Q: What surface of the target does this nanobody cover?

A: The target is an ABM domain-containing protein from Venturiales. The starting nanobody lies across a helical stretch and the neighboring loop and strand, where hydrophobic side chains sit among charged ones. All structures and binding effects described here are computed, not measured.

Q: The target sequence is: MAETEAVTLIAILSPKPGKKERVIELMKKIVDGVIANEMGALQYEMFEDINTQEICFVEKYADGAAQKLHENTAYFTESIGALVKEDLLSKDYELRFLKTTAGFHVRS

The starting nanobody is: QVQLVESGGGLVQVGGSLRLSCVVSGSVGFLYDIGWYRQAPGKRREMVADIKPLGTTTYAGSVKGRFTISRDNAKKTSYLQMNNVKPEDTGVYYCRLYSPESYWGQGTQVTVSS

Co-folded model of the target and the binder:
């Protein structure tokens, strides 16, 4: 992916039974860090899938450098590290990098 | 720019062990897939092992039970522990990074001798 182009992605975490609230707690630390420190993060929203209880992120970054910087922040690496250390997920973290083909983000 | 540097190759006797390393540097995020591939003379490059960001591994059938892939995310390094090596394990071993672009190292030679 070219580092000068905007980056859109979704991330999916699949908590083990009984671990969802702990996953949310760790992910909120990342969200707080992004809000406070990452001006290159244009969209960063955490959702719960109402059927599967999976945790989904919709993320948009100004460019590839901003996205890579996000992944290297202390709050990101610490919280992701805790997910692994505490064995909280039923499968590996999913990332899907997206290219807009149709539609709009904000109606104006 | 992303750069991958393999090391640890060399001569190893049949039944012996060898550990390969792949160090990742440059503009790479924390979350990337990394894998080891090998190419024997006159053959196509083949997957040996793959490891996902949080540790999920996949192995080629020919090495399962003998090789172990691991990663140290803090050091941006992947390791391939090769145990009980066989003559057919001879080849150039490459590491590959996927994030989501593919990057390849220059390779390290492994030669298994009797």
């Amino acid at each position: 992916m070219a580092e000068t182009e905007a980056v859109t992605l979704i991330a999916i975490l699949s908590p083990k039974p009984g671990k969802k609230e702990r996953v949310i707690e760790l992910m909120k630390k990342i969200v707080d860090g992004v809000i406070a420190n990452e001006m290159g993060a244009l969209q960063y929203e955490m959702f719960e899938d109402i059927n599967t209880q999976e945790i989904c992120f919709v993320e948009k970054y100004a460019d590839g450098a901003a996205q890579k910087l996000h992944e290297n922040t202390a709050y990101f690496t610490e919280s992701i590290g805790a997910l692994v250390k505490e064995d909280l997920l039923s499968k590996d973290y999913e990332l899907r990098f997206l290219k807009t083909t149709a539609g709009f983000h904000v109606r104006s | 720019q992303v750069q991958l540097v393999e090391s640890g190759g060399g001569l190893v006797q049949v039944g012996g062990s060898l550990r390969l390393s792949c160090v990742v540097s440059g503009s790479v995020g924390f979350l990337y897939d990394i894998g080891w591939y090998r190419q024997a003379p006159g053959k196509r490059r083949e997957m040996v092992a793959d490891i996902k960001p949080l540790g999920t591994t996949t192995y080629a059938g020919s090495v399962k039970g003998r090789f172990t892939i691991s990663r140290d995310n803090a050091k941006k390094t992947s390791y391939l522990q090769m145990n009980n090596v066989k003559p057919e394990d001879t080849g150039v071993y490459y590491c590959r990074l996927y994030s989501p672009e593919s990057y390849w190292g220059q390779g390290t030679q492994v030669t298994v001798s009797s």

With each chain numbered sequentially, not by an antibody scheme, what touches what?

A: The binder's CDR1 loop rests on the target's helical residues Glu71, Phe76, Thr77 and Ile80. CDR2 gathers around target Asp92, while CDR3 reaches target Lys68 and Phe97.

Q: What does binder Pro53 to Ile do in CDR2?

A: The proline only grazes target Asp92. The variant scores about level with the parent sequence, meaning the best design so far, and is not kept. Isoleucine packs against target Tyr93, but binder Leu54 and Thr56 lose backbone hydrogen bonds to Asp92, so gains and losses may cancel.

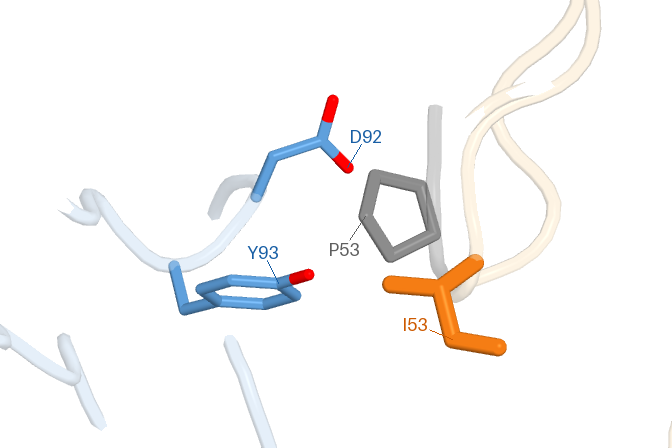
Binder Pro53 to Ile near target Asp92 and Tyr93, with the old side chain gray, the new one orange and target residues blue. The close-ups each come from a single predicted structure, whose polar contacts are dashed; only those that persist from model to model count as bonds in the text.

Q: And binder Tyr32 to Arg, in CDR1?

A: The tyrosine has no consistent contact with the target. The predicted effect is positive, and the mutation is carried forward. Arginine forms a salt bridge with target Glu71 and lies against Phe97, probably benefiting from a positive charge on a long, flexible chain. The pose also moves: binder Leu31 gains a backbone hydrogen bond to target Tyr93, while binder Phe30 leaves Glu71.

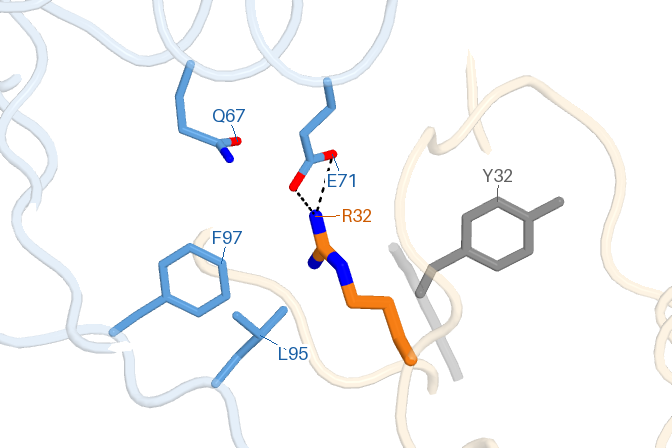
Binder Tyr32 to Arg, with target Gln67, Glu71, Leu95 and Phe97.

Q: What about taking that Arg32 to Pro?

A: The arginine pairs with target Glu71 and touches Phe97. This variant scores far below the parent sequence, and no reliable binding pose emerges. Proline cannot make the salt bridge and may also distort the loop.

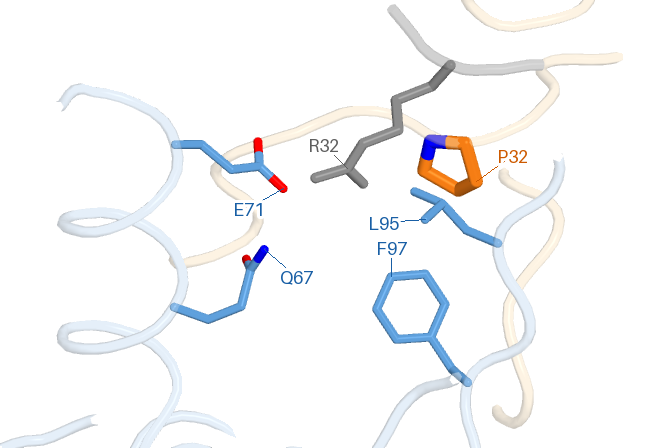
Binder Arg32 to Pro, with target Gln67, Glu71, Leu95 and Phe97.

Q: How do binder Phe30 to Ser and Tyr98 to Leu fare together?

A: Phe30 now lacks a stable contact, while Tyr98 in CDR3 packs against target Phe97 and hydrogen-bonds to its backbone. The variant is predicted to bind better, and both mutations stay. Ser30 just brushes target Tyr93, Leu98 keeps the packing without the hydrogen bond, and binder Glu101 loses a salt bridge to target Lys68. These contacts do not explain the gain, and the pairing hides each mutation's share.

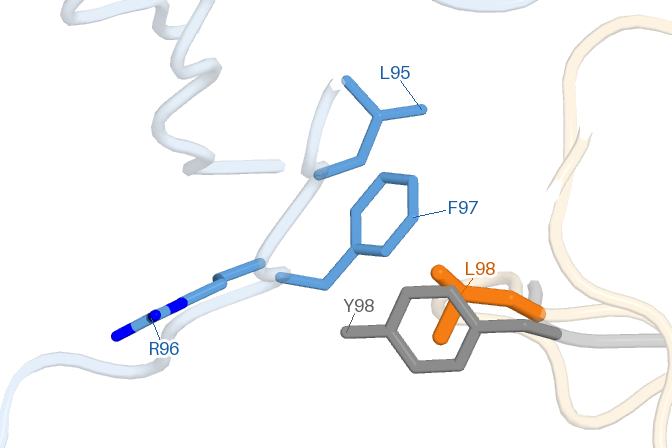
Binder Tyr98 to Leu, with target Leu95, Arg96 and Phe97.

Q: What happens with binder Pro100 to Tyr, also in CDR3?

A: The proline sits against the target's strand residues Val7 and Phe97. The variant scores above the parent sequence and replaces it. Tyrosine touches the same pair, and its broad ring may cover them better. The binder also repositions, bringing its Ser27 against target Thr77 and its Leu31 against Thr77 and Ile80, although its Arg32 loses contact with target Gln67 and Phe97.

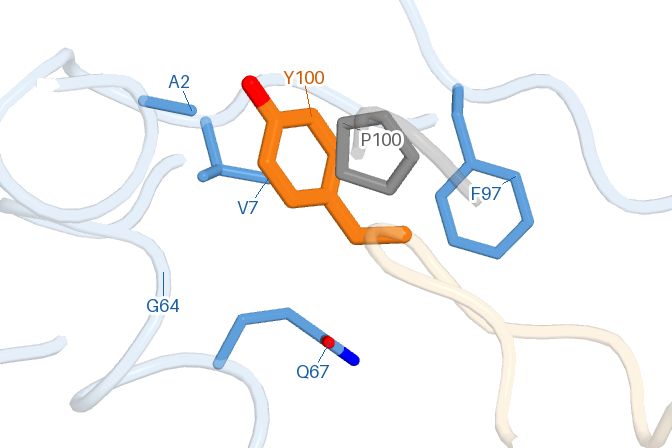
Binder Pro100 to Tyr, with target residues including Val7, Gln67 and Phe97.

Q: How about binder Ser27 to Thr, in CDR1?

A: The serine rests on target Thr77. The predicted effect is negative, so serine stays. Threonine makes the same contact, leaving the cause unclear, though branching next to the backbone may suit this loop poorly.

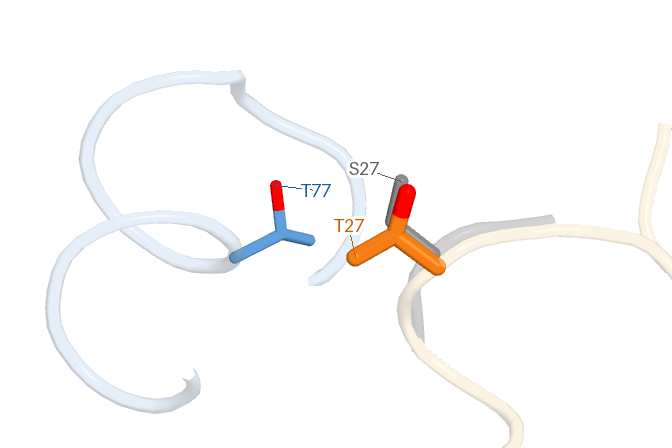
Binder Ser27 to Thr beside target Thr77.

Q: And binder Pro53 to Ile combined with Ser99 to Thr?

A: Pro53 now packs against target Tyr93, and Ser99 in CDR3 hydrogen-bonds to target Glu71. The variant is predicted to bind far worse and has no dependable pose. Ile53 was neutral earlier, which casts suspicion on Thr99, but the parent sequence has changed since then, so either could be responsible.

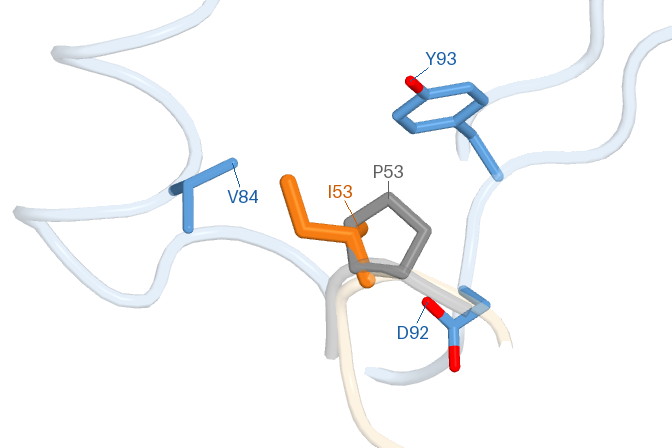
Binder Pro53 to Ile, with target Val84, Asp92 and Tyr93.

Q: What does binder Ser27 to Tyr do?

A: Serine's contact is again target Thr77. The variant scores far below the parent sequence. Tyrosine still touches Thr77 without adding a partner, and its rigid ring may be hard to accommodate beside the helix.

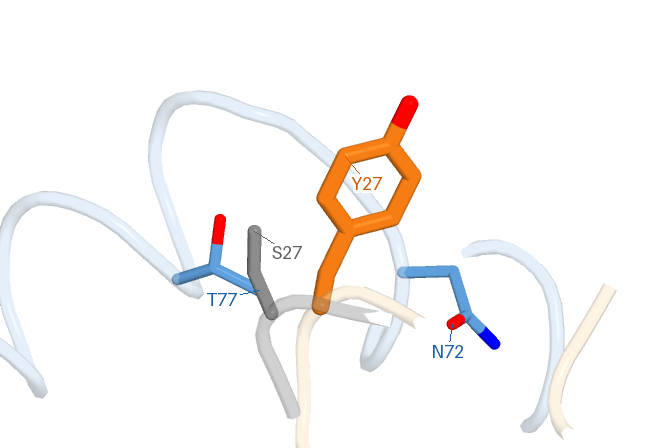
Binder Ser27 to Tyr, with target Asn72 and Thr77.

Q: What about binder Tyr100 to His?

A: The tyrosine covers target Val7 and Phe97. With histidine, the design is predicted to bind worse. Both contacts persist, but the pose changes: binder Ser30 meets target Glu71, while binder Ser27 and Leu31 lose their packing on the Thr77 and Ile80 patch. The smaller, more polar ring may support the parent sequence's orientation less well.

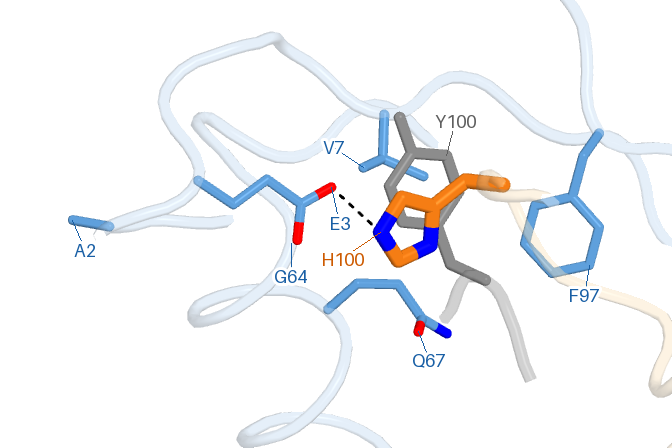
Binder Tyr100 to His, with target residues including Val7, Gln67 and Phe97.

Q: And binder Val28 to Lys together with Pro53 to Phe?

A: Val28 in CDR1 lightly touches target Glu71, Asn72 and Thr77, and Pro53 lies against Tyr93. The predicted effect is strongly negative, with no trustworthy pose. A new charge in CDR1 or a bulky ring in CDR2 could be the cause, and this variant cannot separate them.

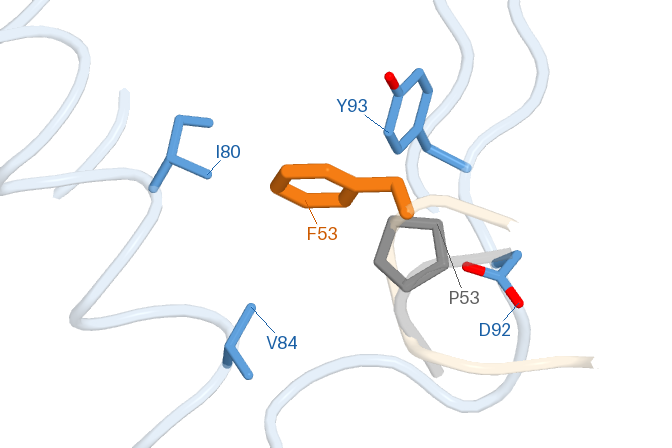
Binder Pro53 to Phe, with target Ile80, Val84, Asp92 and Tyr93.

Q: How does binder Val28 to Ile fare?

A: The valine only skims target Glu71, Asn72 and Thr77. This variant scores above the parent sequence and takes its place. Isoleucine packs against Glu71, and its extra carbon probably closes a small gap while preserving valine's branched, nonpolar character.

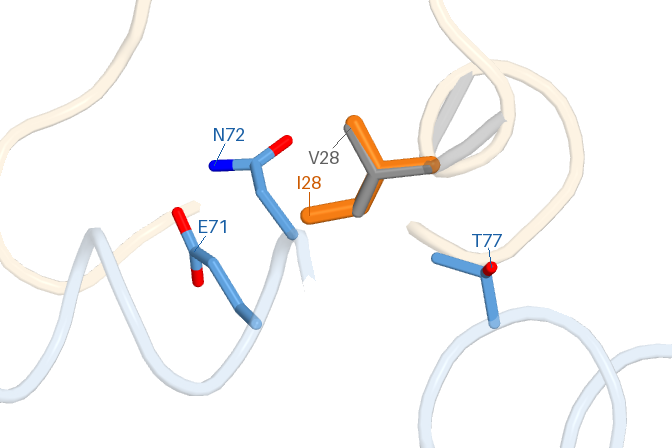
Binder Val28 to Ile, with target Glu71, Asn72 and Thr77.

Q: What about binder Ser27 to Glu?

A: The serine still leans on target Thr77. Predicted binding is essentially unchanged, and serine is retained. Glutamate keeps that contact, so size alone does not seem to govern this position. A flexible chain with no branch near the backbone may fit where threonine and tyrosine struggle.

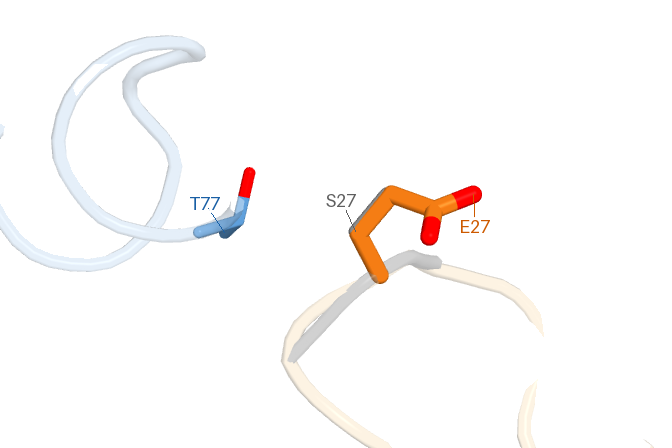
Binder Ser27 to Glu beside target Thr77.

Q: And binder Leu31 to Met, in CDR1?

A: The leucine packs against target Thr77 and Ile80, and its backbone hydrogen-bonds to Tyr93. The predicted effect is negative. Methionine preserves all of these contacts, so they offer no explanation, though leucine's branched shape may fit the patch more snugly.

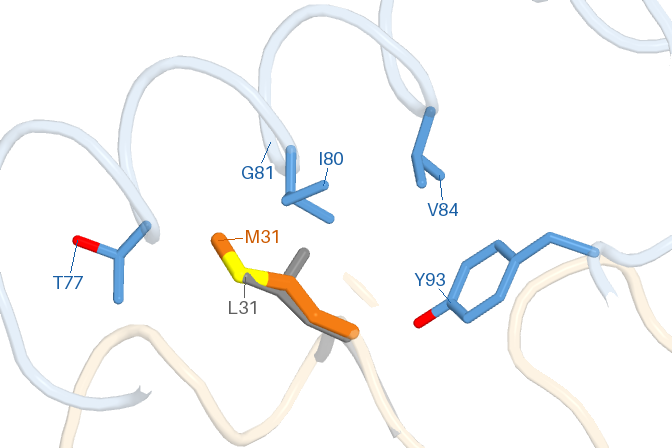
Binder Leu31 to Met, with target residues including Thr77, Ile80 and Tyr93.

Q: What if binder Arg32 goes back to Tyr?

A: The arginine holds its salt bridge to target Glu71 and now packs against Leu95. The variant is predicted to bind much worse. Tyrosine hydrogen-bonds to target Gln67 and Glu71 and touches Phe97, but the pose moves, and binder Ser27, Ile28 and Leu31 each lose a helix contact. Neutral hydrogen bonds apparently cannot replace the charge pair.

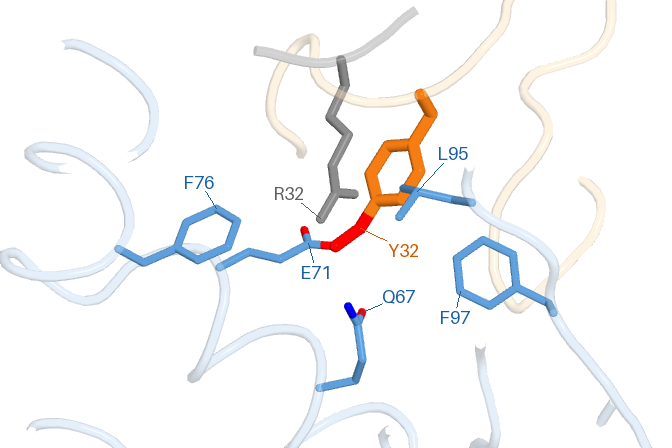
Binder Arg32 to Tyr, with target residues including Gln67, Glu71 and Phe97.

Q: And binder Ser30 back to Phe?

A: The serine makes no lasting contact. The variant scores below the parent sequence. Phenylalanine reaches target Gly81, while binder Leu54 trades target Val84 for Lys91, suggesting that the ring disturbs nearby hydrophobic packing. This supports a contribution from Ser30 in the earlier double mutation.

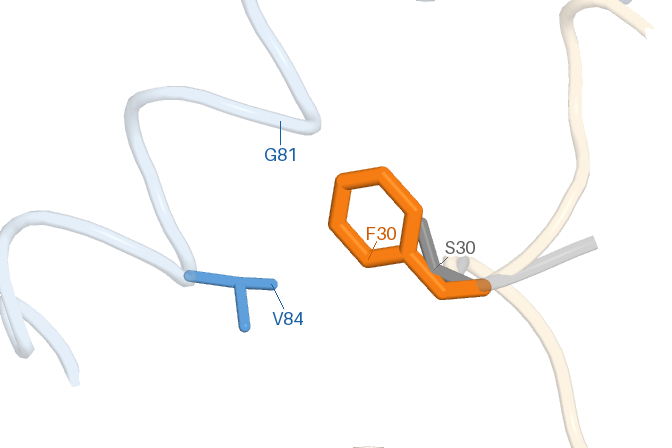
Binder Ser30 to Phe, with target Gly81 and Val84.

Q: What does binder Tyr100 to Arg do?

A: Tyrosine's partners remain target Val7 and Phe97. The predicted effect is negative. Arginine touches both but finds no salt bridge, and this nonpolar patch probably prefers a large, uncharged ring.

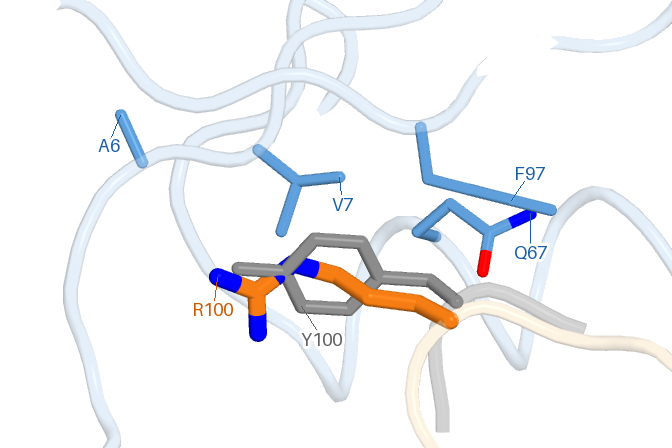
Binder Tyr100 to Arg, with target Ala6, Val7, Gln67 and Phe97.

Q: How about binder Ile28 to His?

A: The isoleucine sits against target Glu71. The variant scores far below the parent sequence. Histidine lies against target Asn72, Thr73 and Thr77 instead, and binder Ser27 and Leu31 lose Thr77. The ring seems to displace its neighbors from the helix.

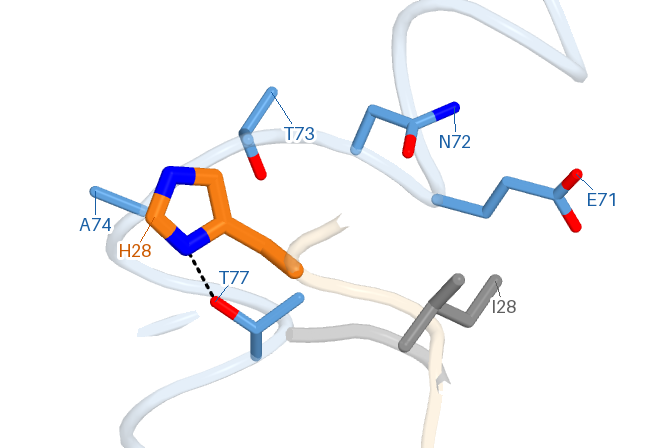
Binder Ile28 to His, with target residues including Glu71, Asn72, Thr73 and Thr77.

Q: And binder Ser99 to Phe?

A: The serine hydrogen-bonds to target Glu71. This variant is predicted to bind far worse. Phenylalanine packs against target Lys68 and Glu71 but cannot form that bond. Binder Tyr103 also loses its hydrogen bond to Glu71, and binder Leu98 leaves target Phe97, so the ring probably crowds a polar site.

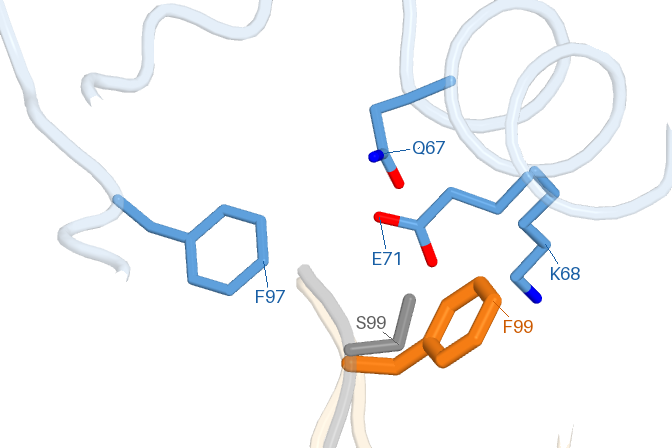
Binder Ser99 to Phe, with target Gln67, Lys68, Glu71 and Phe97.

Q: Which design is best overall?

A: It carries Val28 to Ile, Phe30 to Ser, Tyr32 to Arg, Tyr98 to Leu and Pro100 to Tyr. It scores far above the start, and its interface is predicted with confidence.

Its sequence is: QVQLVESGGGLVQVGGSLRLSCVVSGSIGSLRDIGWYRQAPGKRREMVADIKPLGTTTYAGSVKGRFTISRDNAKKTSYLQMNNVKPEDTGVYYCRLLSYESYWGQGTQVTVSS

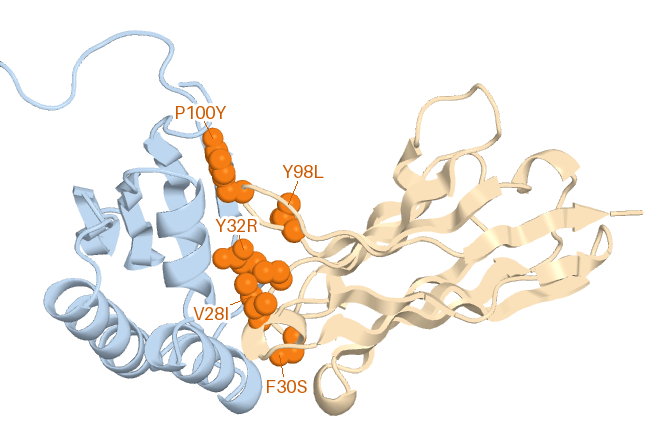
The final complex, with the target pale blue, the binder pale orange and side chains that differ from the start as orange spheres.

Q: What does this target want from a binder?

A: The predictions favor surrounding target Glu71 with a positive arginine at binder position 32, a small hydrogen-bonding serine at 99 and a branched, nonpolar isoleucine at 28. Binder Tyr103 adds hydrogen bonds to target Lys68, Glu71 and Asn72.

The more hydrophobic patches suit binder Leu31 against target Thr77 and Ile80, and binder Tyr100 over Val7 and Phe97, with Leu98 alongside. In CDR2, binder residues 54 to 56 hold target Asp92 largely through backbone hydrogen bonds, though no mutation tests them directly.

The predictions disfavor rings at binder positions 27, 28, 30 and 99, threonine at 27, methionine at 31, histidine or arginine at 100, and above all trading Arg32 for proline or tyrosine.